A methionine in a loop stood out in this site on the target, a clan AA aspartic protease, where most of the other residues lay along strands. The binder was a miniprotein of 77 residues.

Target sequence: MGVVQVTATVRNLADPDRSWDGLFLVDTGSTDSVVPSEALRGIGLLPRGQRTYELADGRKEIVDVTSAELEFMGEIIGTTICFGPDGVEPILGLTALESVGIEVDPVSQRLKRRPAVRMKRRLSEPILA

Starting binder: SSFELVKYIKKFFKKRGKTPTVVFTAGDKLFVAAEDKNNNTFIYKGEGTLHEVAKIKGKFADAFEETLDVIEALAAQ

Computed backbone of the complex, before any changes:
């Protein structure tokens, strides 16, 4: 299995003209998406909270986080983004992937995309006609 | 670097009226998917430069699984 990366745009919700384009590593082993701190600060995003997560070696780190708009695969979501080290490869985490219906099929171990969210009742404009 | 690769890919596809969507790497093999404004997804292989090796009907978001399946099949050759 090779490495899959997806182009995505991070936007400052308070000033959407300020954005950062990146090539994000698809990583379902990461709960949250990670962006280099320099990229987030460069578009005017500041830490808004913290999250603790476990490193591969079992150590725990406290990481600054913010809320931002993330656009990829024709979808726009509001999500938590971690301030990663400067120069780190950006990561598209499980929360963002699930928001657009991407998951790992447990049988094939491949990335799958579920159809758009379905509703039992018809809206005035169908989601998936 | 990953930054320099992204700049190259964006420039390459901008000149060709396409938007890159996926970069797939396996060992020394590089594939890039890009979509045009006519609801097509194209798969390019990197060998010195990028060259088209497949075309799939649909925007990348609609052809996500098929695009990855084709890339993985091409990478296995």
């Amino acid at each position: 299995m090779g490495v899959v990366q997806v182009t995505a745009t991070v936007r400052n919700l308070a000033d959407p003209d300020r954005s950062w384009d990146g090539l994000f590593l698809v990583d379902t082993g990461s709960t949250d998406s990670v962006v280099p701190s320099e990229a987030l600060r460069g578009i005017g995003l500041l830490p808004r909270g913290q999250r603790t997560y476990e490193l591969a070696d079992g150590r725990k780190e406290i990481v600054d986080v913010t809320s931002a708009e993330l656009e990829f695969m024709g979808e726009i979501i509001g999500t938590t983004i971690c301030f990663g080290p400067d120069g780190v490869e950006p990561i598209l985490g499980l929360t963002a992937l699930e928001s657009v219906g991407i998951e790992v099929d447990p049988v094939s171990q491949r990335l799958k995309r579920r159809p758009a969210v379905r509703m039992k009742r018809r809206l005035s404009e169908p989601i998936l006609a | 670097s990953s930054f320099e690769l992204v700049k190259y890919i964006k420039k390459f596809f901008k000149k060709r009226g396409k938007t890159p969507t996926v970069v797939f790497t396996a060992g020394d093999k590089l594939f890039v998917a890009a979509e045009d404004k006519n609801n097509n997804t194209f798969i390019y292989k990197g060998e010195g430069t990028l060259h088209e090796v497949a075309k799939i009907k649909g925007k990348f978001a609609d052809a996500f699984e098929e695009t990855l399946d084709v890339i993985e099949a091409l990478a296995a050759q």

Every structure and binding outcome here was a computer model's prediction, and none was measured.

At the start, the binder's first strand paired through backbone hydrogen bonds with target Val3, Gln5 and Thr7. Its first helix reached target Asp21 and Leu23, while its second helix covered that methionine, Met73, and ran beside target Arg110 to Arg113. Each mutant was made from, and compared with, the template, meaning the best binder so far.

Swapping glutamate 65 to histidine, in the second helix, made predicted binding weaker. The glutamate had rested against target Lys112 and hydrogen-bonded to the backbone of Arg113, whereas histidine only grazed target Leu111. A carboxylate, a good hydrogen-bond acceptor, probably suited this basic stretch better. The backbone pairing of binder Thr21 with target Thr7 also disappeared, and the swap was dropped.

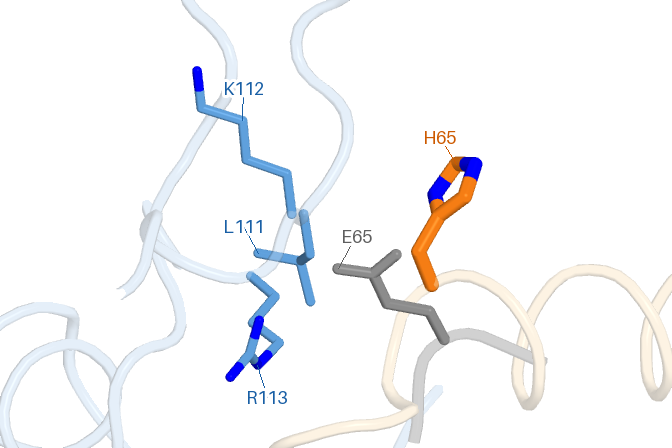
Glutamate 65 to histidine, with the old side chain in gray, the new one in orange, and target Leu111, Lys112 and Arg113 in blue. Only one of the repeated predictions is pictured each time, with dashes for its possible hydrogen bonds; some don't hold up in repeat predictions, and the text doesn't count them.

Changing valine 23 to serine, in the first strand, left predicted binding about the same. Serine kept the backbone bond to target Gln5 but lost touch with target Leu23. Binder Leu5 picked up that leucine, perhaps compensating. The template stayed as it was.

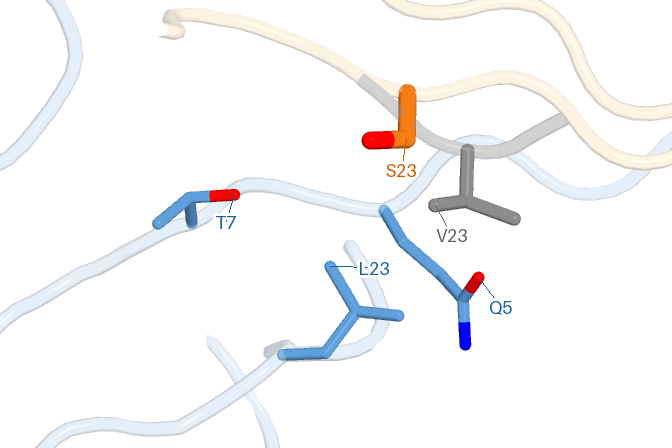
Valine 23 to serine, beside target Gln5, Thr7 and Leu23.

The next mutant combined valine 23 to alanine with glutamate 65 to aspartate, and the predicted effect was positive. Like serine, alanine held the backbone bond to target Gln5 and left target Leu23 to binder Leu5. Aspartate preserved the glutamate's contacts with target Lys112 and the Arg113 backbone. A shorter acid might lose less freedom on binding, but this mutant alone could not separate the two swaps. Both entered the template.

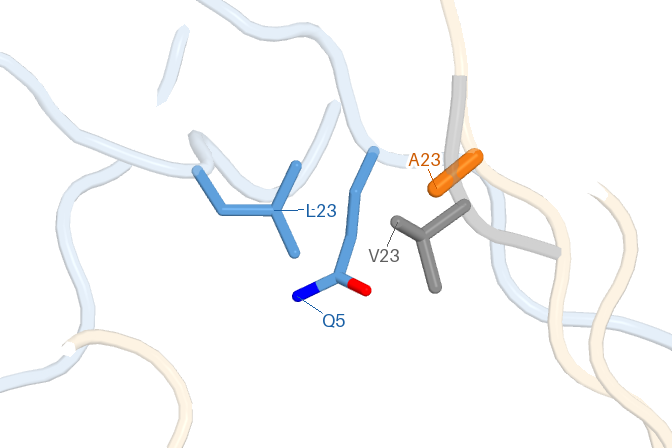
Valine 23 to alanine, beside target Gln5 and Leu23.

Predicted binding became stronger on swapping phenylalanine 24 to tyrosine, in the first strand. The ring still lay against target Gly2 and Val4, and the added hydroxyl formed a hydrogen bond to the Gly2 backbone. Since no other contact changed, that bond was the likely source of the gain. Tyr24 was carried forward.

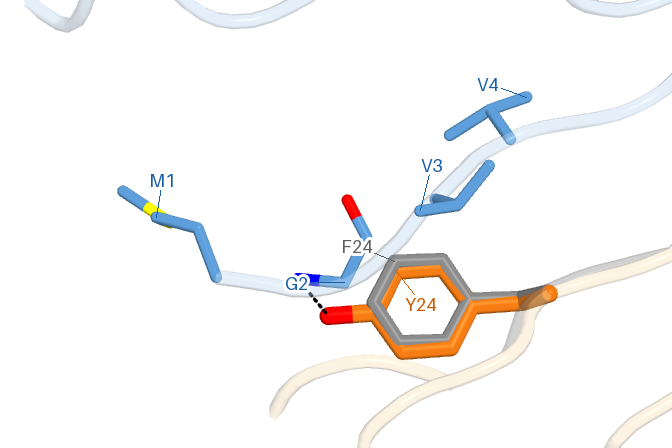
Phenylalanine 24 to tyrosine, with target Met1, Gly2, Val3 and Val4.

Returning alanine 23 to valine had a neutral predicted effect. In this template the alanine did reach target Leu23, and valine made the same contact and the same backbone bond to target Gln5. This suggested that binder Asp65 had supplied the earlier double mutant's advantage. The template kept alanine.

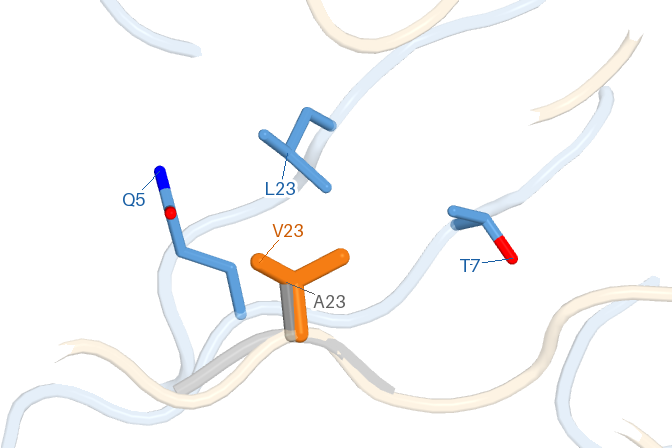
Alanine 23 to valine, near target Gln5, Thr7 and Leu23.

With tyrosine 24 to threonine, predicted binding was far weaker. Threonine touched target Met1 and Val4 and hydrogen-bonded to the Val3 backbone, but gave up the ring's hold on Gly2. Next door, binder Thr25 switched its backbone pairing from target Val3 to Gly2. The new contacts apparently could not make up for the missing tyrosine and the altered pairing, so the template was unchanged.

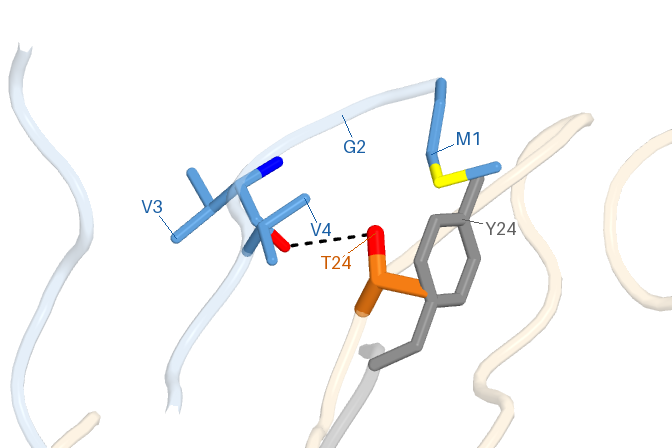
Tyrosine 24 to threonine, alongside target Met1 through Val4.

The swap of aspartate 65 to lysine had a large negative predicted effect and was discarded. Where aspartate had engaged target Lys112 and the Arg113 backbone, lysine found no lasting partner. Its positive charge was probably repelled by those basic residues, a reading consistent with both acids having fared better than histidine.

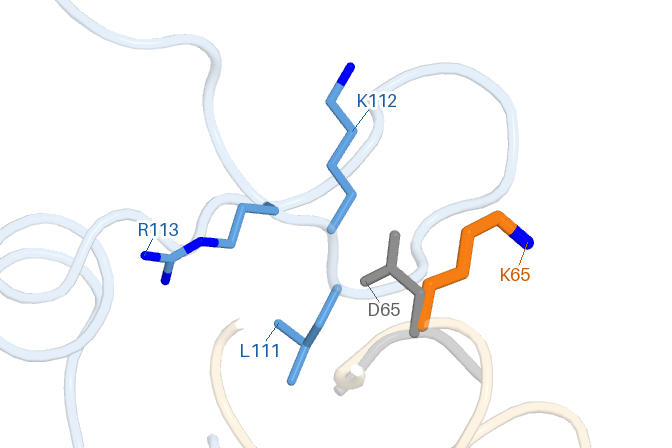
Aspartate 65 to lysine, near target Leu111, Lys112 and Arg113.

Pairing tyrosine 24 to leucine with glutamate 72 to tyrosine gave much weaker predicted binding. Leucine lost the contacts with target Gly2 and Val4 and merely brushed Gln5 and Val6. In the second helix, binder Tyr72 traded a salt bridge to target Arg110 for packing against it and a hydrogen bond to the target's Leu111 backbone. The whole binder also shifted. Neither swap could be blamed alone, and neither was kept.

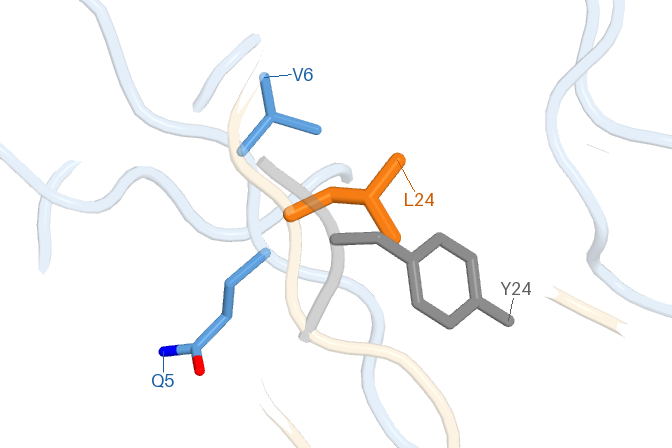
Tyrosine 24 to leucine, with the old binder laid onto the new pose beside target Gln5 and Val6.

For tyrosine 24 to histidine, the predicted effect was strongly negative. The smaller, more polar ring still met target Gly2 and Val4, but the hydrogen bond to Gly2 was gone. Taken together, the variants suggested that this position benefited from both a broad ring and a donor able to reach the target's backbone. Tyrosine stayed.

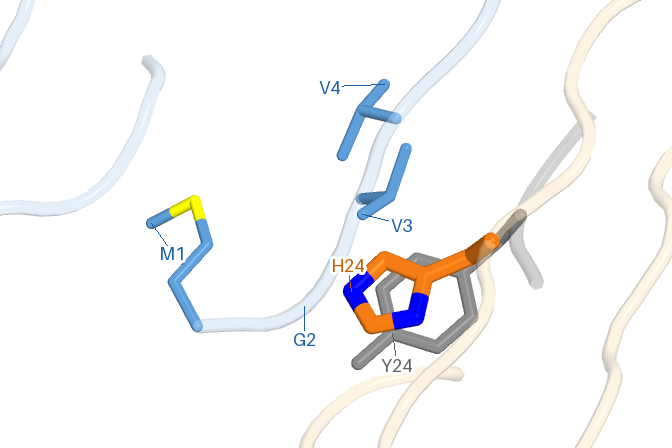
Tyrosine 24 to histidine, with target Met1 through Val4.

Changing aspartate 62 to leucine, in the second helix, made predicted binding far weaker. The aspartate had only skimmed target Arg113, and the mutant could not be placed reliably on the target, so the contacts did not explain the loss. The template retained Asp62.

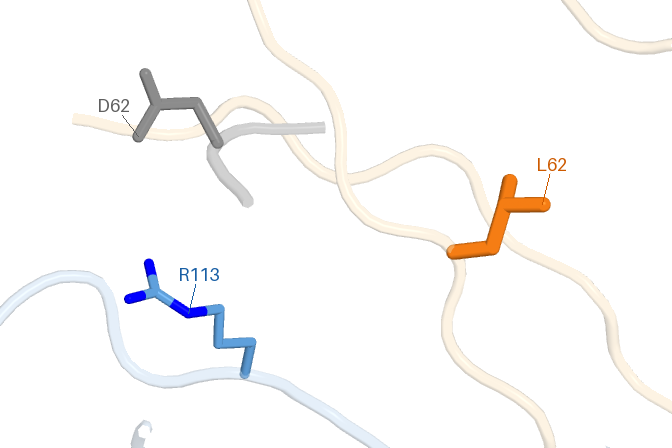
Aspartate 62 to leucine, with the mutant laid onto the template's pose near target Arg113.

Swapping valine 6 to tyrosine, in the first helix, made predicted binding stronger. Valine had touched target Gly22 and Leu23. Tyrosine kept both, extended to target Thr7 and Asp21, and hydrogen-bonded to Asp21. The long ring with its polar tip seemed well matched to a surface running from a leucine to an acid. Nearby, binder Phe3 gained contact with target Val88. Tyr6 joined the template.

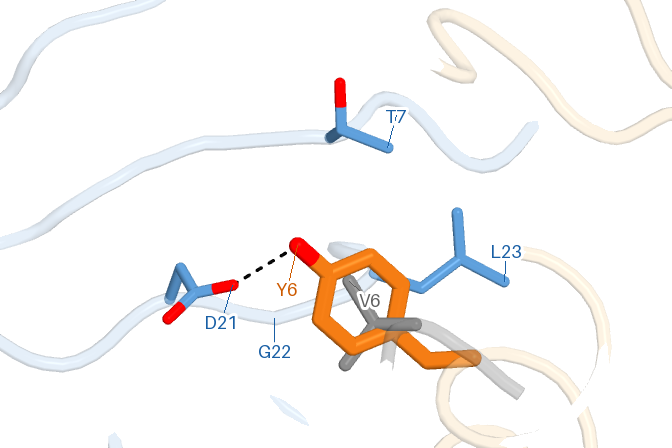
Valine 6 to tyrosine, among target Thr7, Asp21, Gly22 and Leu23.

A mutant carrying alanine 61 to tyrosine and aspartate 62 to tryptophan showed little change in predicted binding. Binder Tyr61 kept alanine's contact with target Met73 and its backbone bond to Arg113, and added packing with target Glu75, Val100 and Arg113, plus a hydrogen bond to the Val100 backbone. Tryptophan, like aspartate, hardly met target Arg113. The extra contacts brought no net gain, though the swaps might have offset each other. In this combination, at least, position 62 needed no acid. Neither swap was adopted.

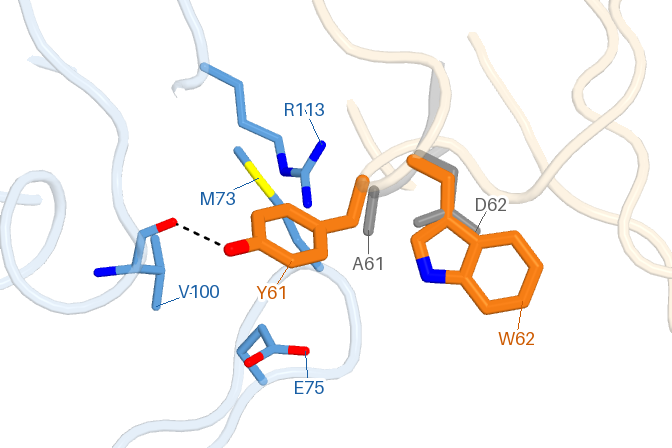
Alanine 61 to tyrosine and aspartate 62 to tryptophan, with target Met73, Glu75, Val100 and Arg113.

The predicted effect of threonine 21 to alanine, in the first strand, was neutral. The hydrogen bonds to target Thr7 survived, as expected for bonds made by the binder's backbone. The template kept threonine.

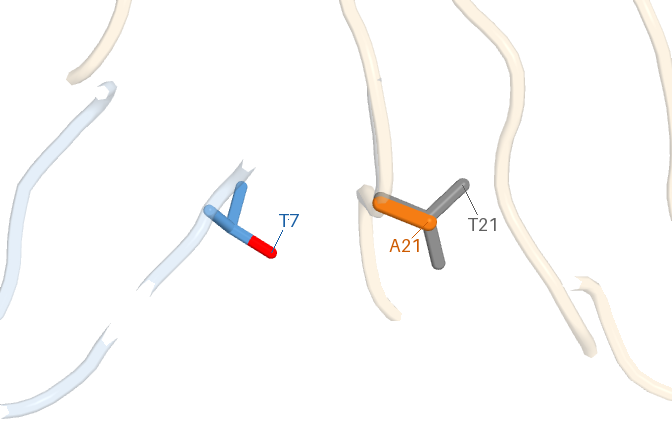
Threonine 21 to alanine, opposite target Thr7.

Predicted binding held steady when threonine 21 to tyrosine was combined with glutamate 72 to tryptophan. Binder Tyr21 stayed paired with the backbone of target Thr7, lost the additional bond to that residue, and reached target Met73, which binder Ala61 released. Binder Trp72 gave up the salt bridge and lay against target Arg110 and Leu111. New packing may have balanced the lost polar contacts, and the template stood.

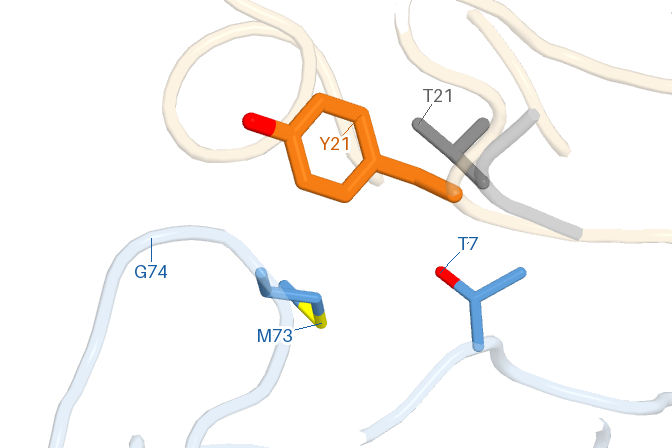
Threonine 21 to tyrosine, near target Thr7, Met73 and Gly74.

Swapping threonine 21 to glutamine made no clear difference to predicted binding and was not carried forward. The additional bond to target Thr7 was lost, but the pairing between backbones remained, as it had with every side chain tried here. That pairing was probably the position's main contribution.

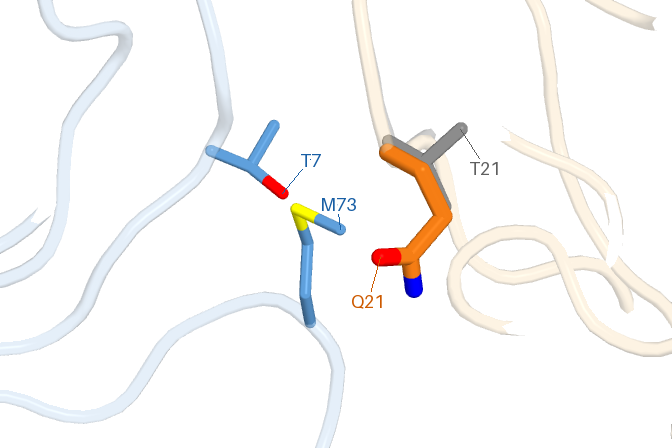
Threonine 21 to glutamine, near target Thr7 and Met73.

Together, phenylalanine 3 to glutamine and alanine 23 to valine left predicted binding roughly level. In the first helix, Phe3 had nestled among target Trp20, Pro36, Gly87, Val88 and Pro90, whereas glutamine scarcely reached Trp20. Valine preserved alanine's contacts with target Gln5 and Leu23. The contacts did not explain why losing so much packing cost so little. Neither swap was kept.

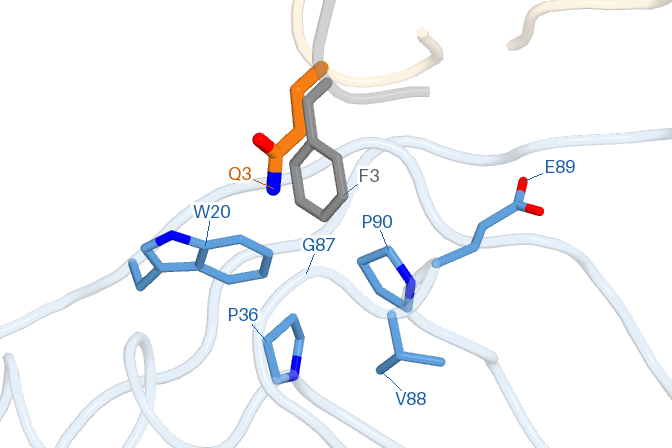
Phenylalanine 3 to glutamine, with target Trp20, Pro36 and Gly87 through Pro90.

The best design overall carried valine 6 to tyrosine, valine 23 to alanine, phenylalanine 24 to tyrosine and glutamate 65 to aspartate. Its predicted binding was far stronger than the starting binder's, and its interface was modelled with confidence.

Final binder: SSFELYKYIKKFFKKRGKTPTVAYTAGDKLFVAAEDKNNNTFIYKGEGTLHEVAKIKGKFADAFDETLDVIEALAAQ

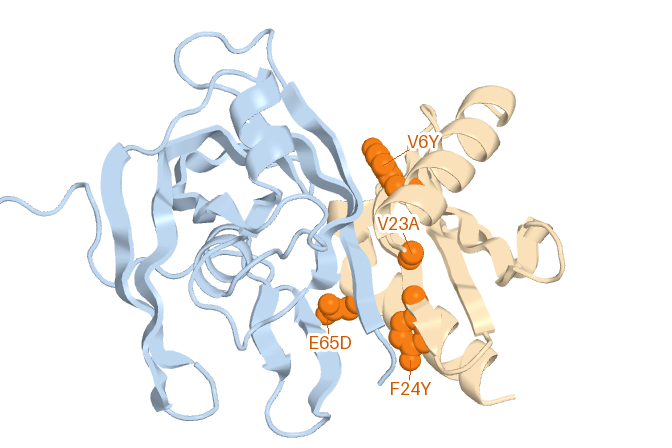
The final complex, with the target in pale blue, the binder in pale orange and the side chains that differ from the start as orange spheres.

The predictions favored a binder that paired a strand with target Val3 to Thr7 and supported it with helices. They preferred tyrosine at binder position 24, to cover target Gly2 and Val4 and bond to the backbone, and tyrosine at position 6, to span target Leu23 and Asp21. Position 65 called for an acid, probably best aspartate, beside target Lys112 and Arg113. Binder Phe60 and Phe64 covered target Met73, and binder Lys10 and Asp69 formed salt bridges, although none of these was varied.

Binder positions 21 and 23 seemed to work mainly through their backbones and accepted varied side chains, while positions 3, 61 and 72 each tolerated a change within a double mutant. The predictions argued against smaller replacements for Tyr24, histidine or lysine at position 65 and, for reasons the contacts left open, leucine at position 62.